The binder covers a mostly beta-strand surface of TFB5, a subunit of the general transcription and DNA repair factor IIH, here from Pezizomycotina. Its third strand pairs with a strand near the target's N terminus, while the following loop and first helix lie against neighbouring hydrophobic and acidic side chains. All structures and binding changes here come from a computational model, not from measurement.

Target: MPRAVKGVLVECDPSIKAIILKIDEDHHHAFIVEDLDEDHLVVKEAKLAELKERLEKILEKTQMMEKDDDSDPDQPG

Starting binder: MSAYLVMELNEKGRVKRGIIYFEDPRRTYAYTIEMEDLKINARKAIELVVRIVRKLGYRVLEVEVVRRGKIVYVRVTAVN

Each mutant makes one replacement in the parent, meaning the best binder so far.

## Mutant 1: position 34

We begin with glutamate 34 to aspartate. This strand residue makes backbone hydrogen bonds to target Gly7 and Leu9, forms a salt bridge with target Lys6, and sits near the like-charged target Glu45. The replacement is predicted to weaken binding. Aspartate keeps the backbone bonds and the nearby negative charge but loses Lys6, probably because it is too short to reach.

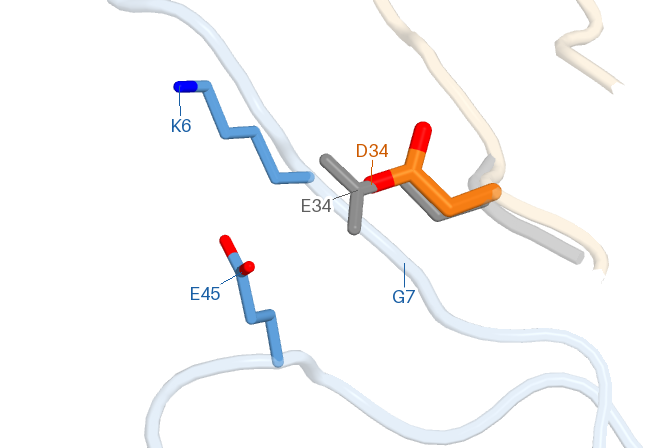
Glutamate 34 (gray) to aspartate (orange), with target Lys6, Gly7 and Glu45 (blue). Throughout, dashed lines are the polar contacts of just the one model drawn; only those that persist from model to model count as bonds in the text.

## Mutant 2: position 35

Methionine 35 to isoleucine changes a strand residue resting on target Leu9. Against the parent, its predicted binding is judged far worse. The model cannot place this binder reliably; perhaps a side chain branched near the backbone fits poorly where flexible methionine lies.

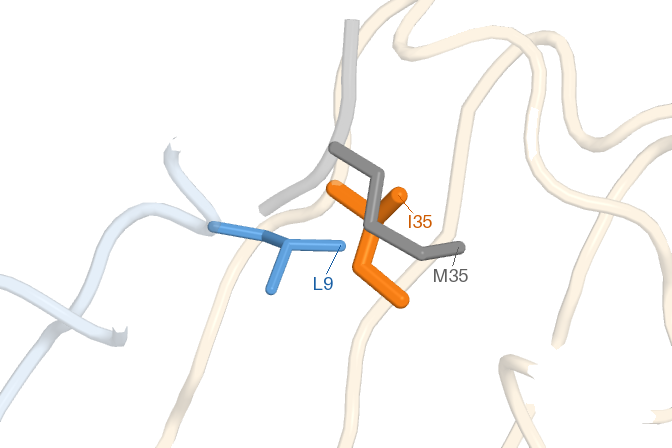
Methionine 35 to isoleucine, with target Leu9.

## Mutant 3: position 51

Arginine 51 to histidine alters a helix residue that leans on target Leu36 and hydrogen bonds to its backbone. The mutant ranks far below the parent for predicted binding. No dependable complex emerges, and histidine likely lacks the reach to make that bond.

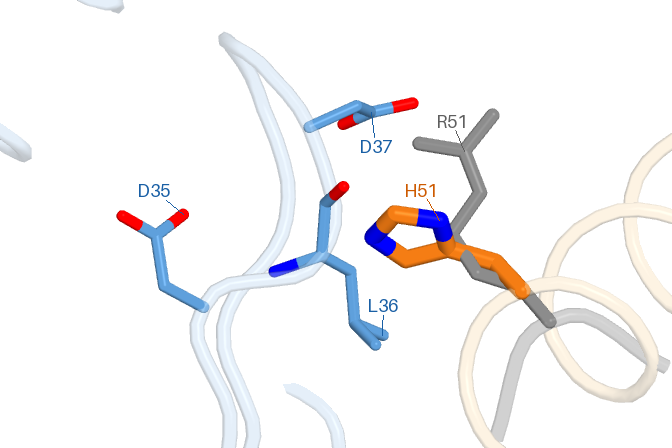
Arginine 51 to histidine, with target Asp35, Leu36 and Asp37.

## Mutant 4: position 38

Leucine 38 to arginine affects a loop residue touching target Leu9 and Glu11. The thing to know is that it greatly weakens the modelled interaction. The binding geometry becomes uncertain. Any attraction to Glu11 apparently cannot make up for losing leucine's hydrophobic fit.

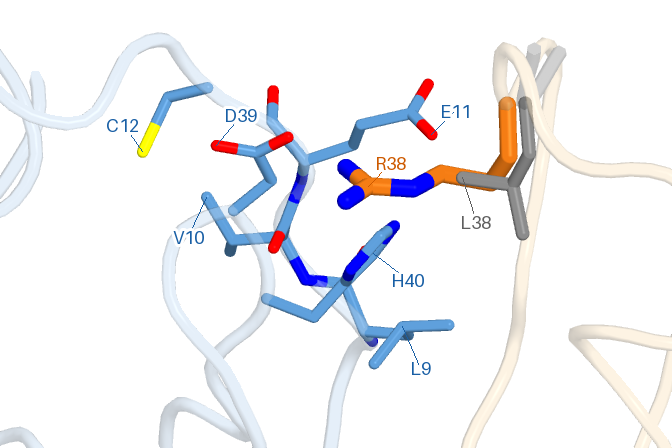
Leucine 38 to arginine, overlaid on the parent's pose, with target Leu9, Val10, Glu11, Cys12, Asp39 and His40.

## Mutant 5: position 29

Tyrosine 29 to threonine replaces a strand residue that only grazes target Arg3. In the screen it is predicted to strengthen binding, so this mutant becomes the parent. Threonine just brushes target Val5, and the contacts do not explain the gain. Its preference for beta strands may help.

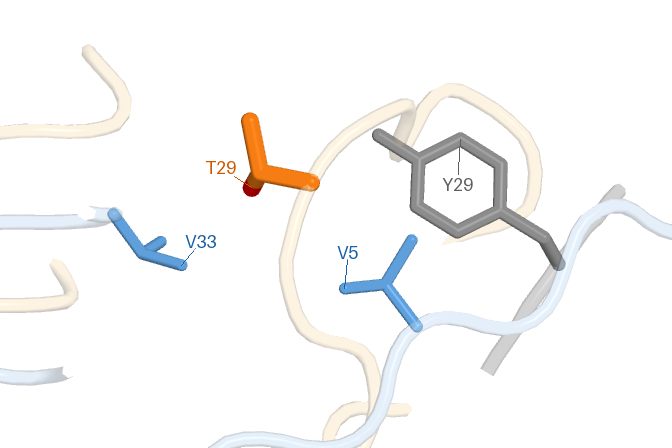
Tyrosine 29 to threonine, the old binder overlaid on the new pose, with target Val5 and Val33.

## Mutant 6: position 38

Leucine 38 to valine shortens the side chain lying against target Leu9 and Glu11. Compared with the new parent, its computed binding is far worse. There is no trustworthy pose to inspect, but valine is hydrophobic too, which suggests that length or shape matters here.

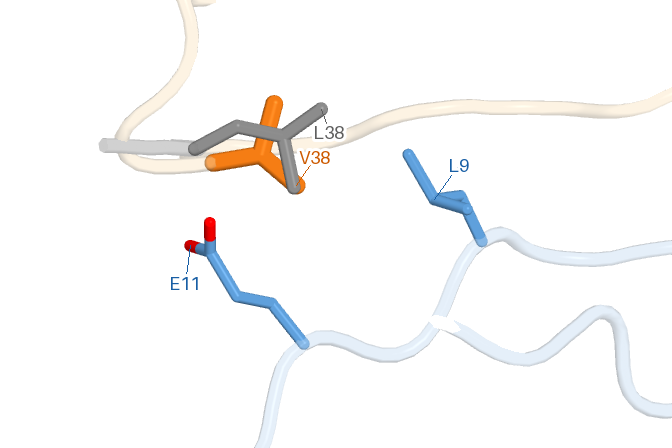
Leucine 38 to valine, with target Leu9 and Glu11.

## Mutant 7: position 48

Leucine 48 to glutamine changes a helix residue nestled against target Leu36 and His40. It ranks far lower than the parent for predicted binding. The model settles on no clear arrangement, plausibly because a polar amide is costly to bury against a leucine.

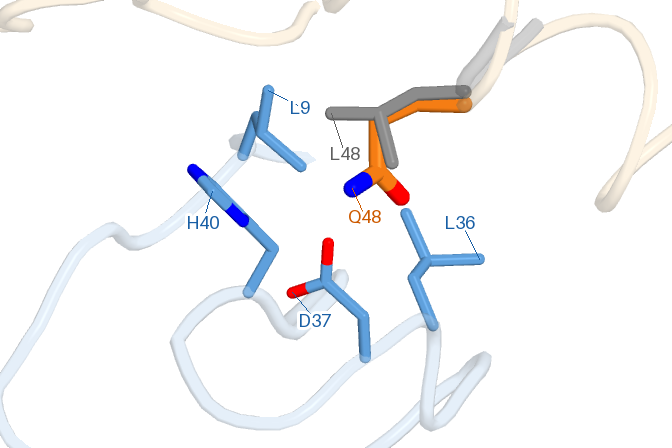
Leucine 48 to glutamine, overlaid on the parent's pose, with target Leu9, Leu36, Asp37 and His40.

## Mutant 8: position 40

Isoleucine 40 to leucine reshapes a loop residue in light contact with target Glu11 and His40. The upshot is a weaker predicted interaction. Leucine sits more firmly on target His40, but binder Lys44 loses its salt bridge to target Asp37. The local gain may cost more nearby than it is worth.

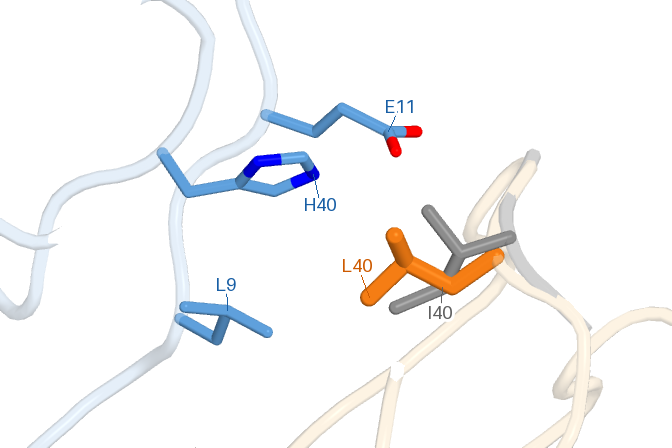
Isoleucine 40 to leucine, with target Leu9, Glu11 and His40.

## Mutant 9: position 40

Isoleucine 40 to lysine puts a positive charge where the parent skims target Glu11 and His40. This is predicted to weaken binding sharply. The binder's placement is unreliable, and the parent's slight contacts hardly explain such a loss. Isoleucine may help hold the loop in shape.

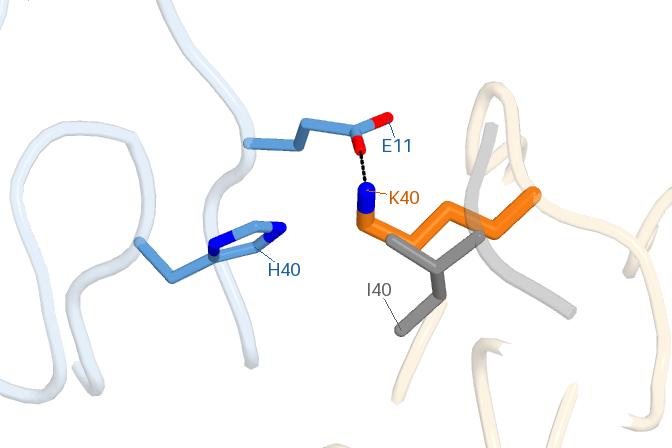
Isoleucine 40 to lysine, with target Glu11 and His40.

## Mutant 10: position 35

Methionine 35 to phenylalanine brings an aromatic ring to the contact with target Leu9. Its modelled binding is judged much worse than the parent's. Phenylalanine still lies on Leu9, so the contacts alone give no explanation. A rigid ring may adapt less well than methionine.

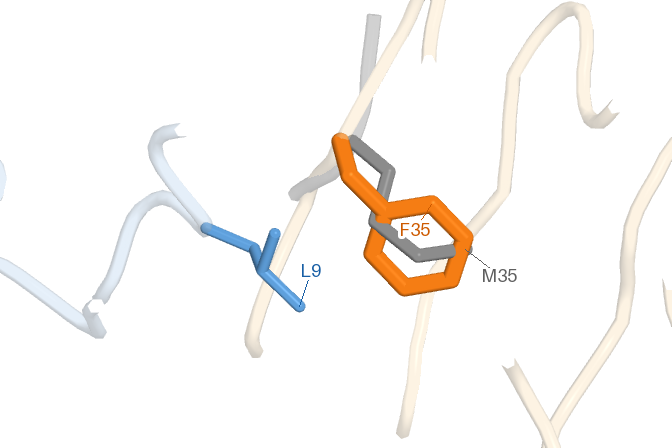
Methionine 35 to phenylalanine, with target Leu9.

## Mutant 11: position 33

Isoleucine 33 to asparagine replaces a strand residue seated among target Gly7, Val8, Leu9 and Val42. Set against the parent, it ranks far lower for computed binding. No convincing complex is found, probably because this nonpolar patch offers an amide little in return for shedding water.

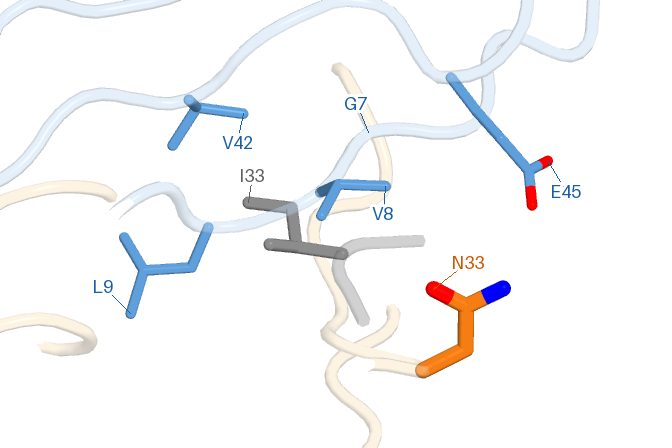
Isoleucine 33 to asparagine, overlaid on the parent's pose, with target Gly7, Val8, Leu9, Val42 and Glu45.

## Mutant 12: position 33

Isoleucine 33 to alanine leaves a methyl group facing that same target patch. The main point is that the predicted interaction weakens greatly. Again the pose is uncertain. Taken with asparagine, this suggests the site needs bulk as well as nonpolar character.

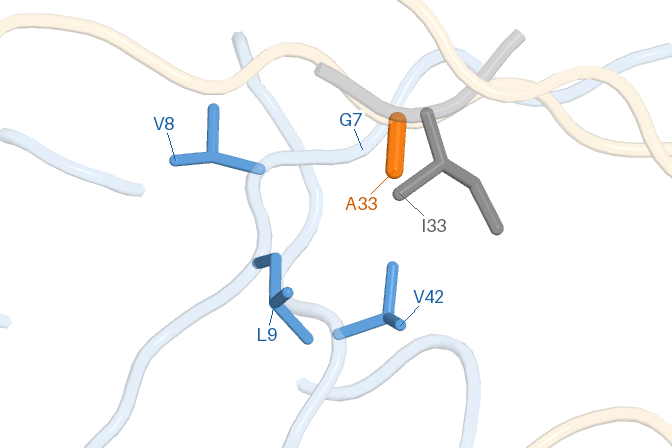
Isoleucine 33 to alanine, with target Gly7, Val8, Leu9 and Val42.

## Mutant 13: position 40

Isoleucine 40 to arginine revisits the light contact with target Glu11 and His40. The screen predicts much weaker binding. As with lysine, the binder finds no reliable position, so acidic target neighbours seem insufficient to make a long, charged side chain welcome.

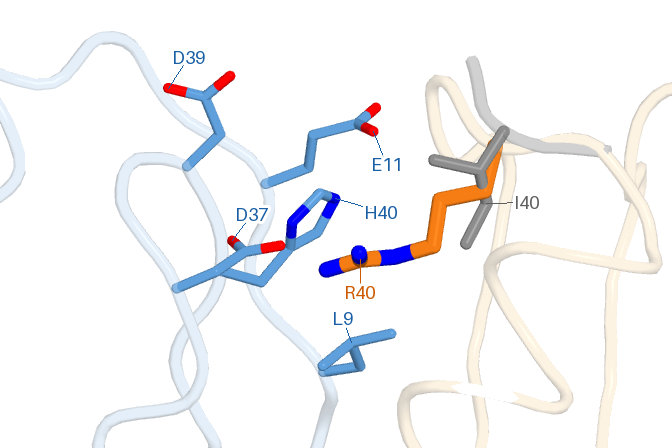
Isoleucine 40 to arginine, overlaid on the parent's pose, with target Leu9, Glu11, Asp37, Asp39 and His40.

## Mutant 14: position 38

Leucine 38 to isoleucine moves the branch point of the side chain touching target Leu9 and Glu11. Its predicted binding is judged worse than the parent's. Both contacts survive, but binder Ile33 loses touch with target Val8, hinting that the new shape shifts the neighbouring packing.

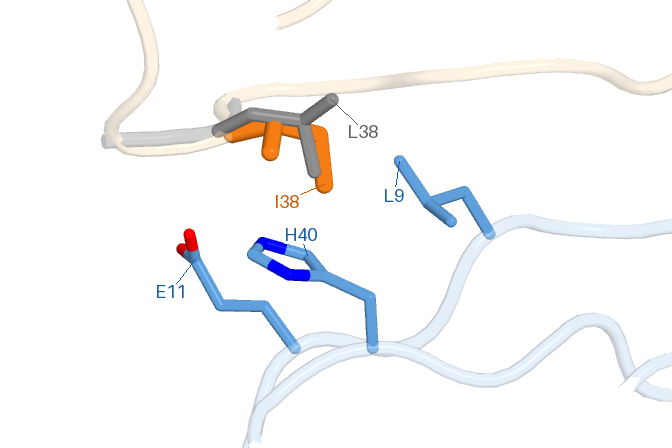
Leucine 38 to isoleucine, the old binder overlaid on the new pose, with target Leu9, Glu11 and His40.

## Mutant 15: position 34

Glutamate 34 to aspartate returns, now alongside binder Thr29. In this parent the glutamate has backbone bonds to target Gly7 and Leu9 and lies near target Glu45, with no salt bridge to target Lys6. The mutant ranks far lower for predicted binding, and no credible pose results. Aspartate retains the negative charge and suits strands poorly, which may unsettle the pairing.

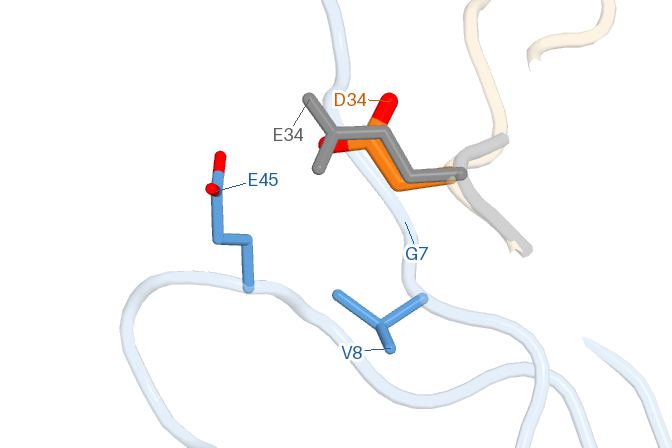
Glutamate 34 to aspartate, with target Gly7, Val8 and Glu45.

## Mutant 16: position 34

Glutamate 34 to leucine puts a nonpolar side chain on the residue paired with target Gly7 and Leu9, near target Glu45. What matters is that it greatly strengthens the predicted interaction, and the replacement is kept. The backbone bonds persist while the like-charge pairing disappears. Further along, binder Thr28 gains contact with target Pro2 and a backbone hydrogen bond to target Arg3, and binder Thr29 settles onto target Val5. Removing the repulsion probably lets the strands pair more fully.

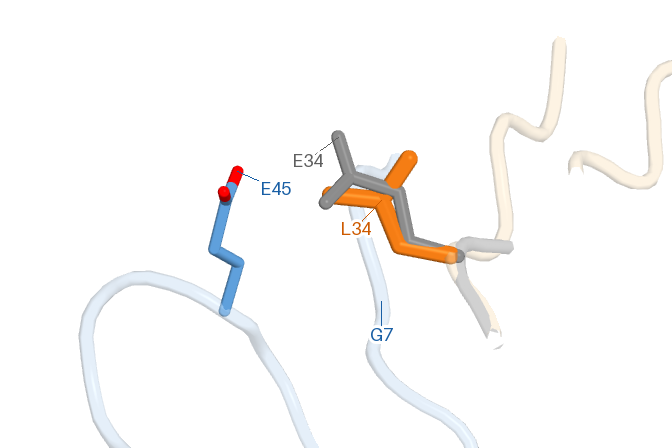
Glutamate 34 to leucine, with target Gly7 and Glu45.

## What this target wants

The best design combines tyrosine 29 to threonine with glutamate 34 to leucine. It ranks far above the start for predicted binding, and its interface is modelled with confidence.

Final binder: MSAYLVMELNEKGRVKRGIIYFEDPRRTTAYTILMEDLKINARKAIELVVRIVRKLGYRVLEVEVVRRGKIVYVRVTAVN

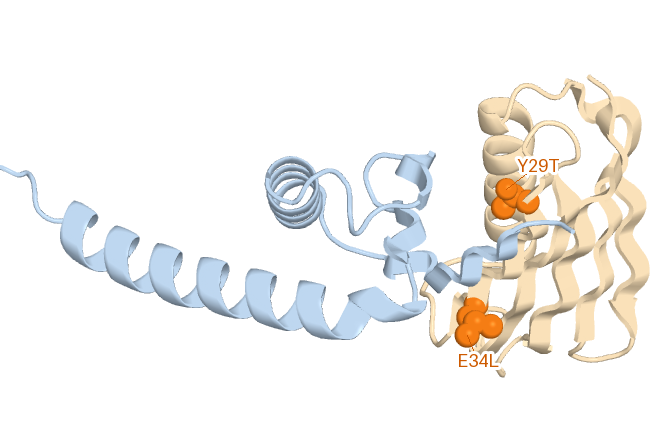
The final complex, with the target pale blue, the binder pale orange, and binder Thr29 and Leu34 as orange spheres.

The predictions favor an extended strand pairing, with the backbones of binder residues 28, 30, 32 and 34 bonded to target Arg3, Val5, Gly7 and Leu9. Along that binder strand they prefer threonine to tyrosine at 29, and leucine to either acidic residue at 34, which lies near target Glu45.

They also favor closely fitted hydrophobic side chains around target Leu9: a bulky isoleucine at binder position 33, a flexible methionine at 35 and a leucine at 38, with isoleucine retained at 40. On the binder helix, they favor nonpolar Leu48 against target Leu36 and His40, and the long Arg51 reaching the target backbone. The salt bridge from binder Lys44 to target Asp37 may help too, though no replacement tests it directly.

In the binder, the predictions argue against small or polar residues at 33, a polar residue at 48, and positive charges at 38 or 40, despite the acidic surface nearby. Even the hydrophobic alternatives tried at 35, 38 and 40 lower predicted binding, so shape needs as much attention as chemistry.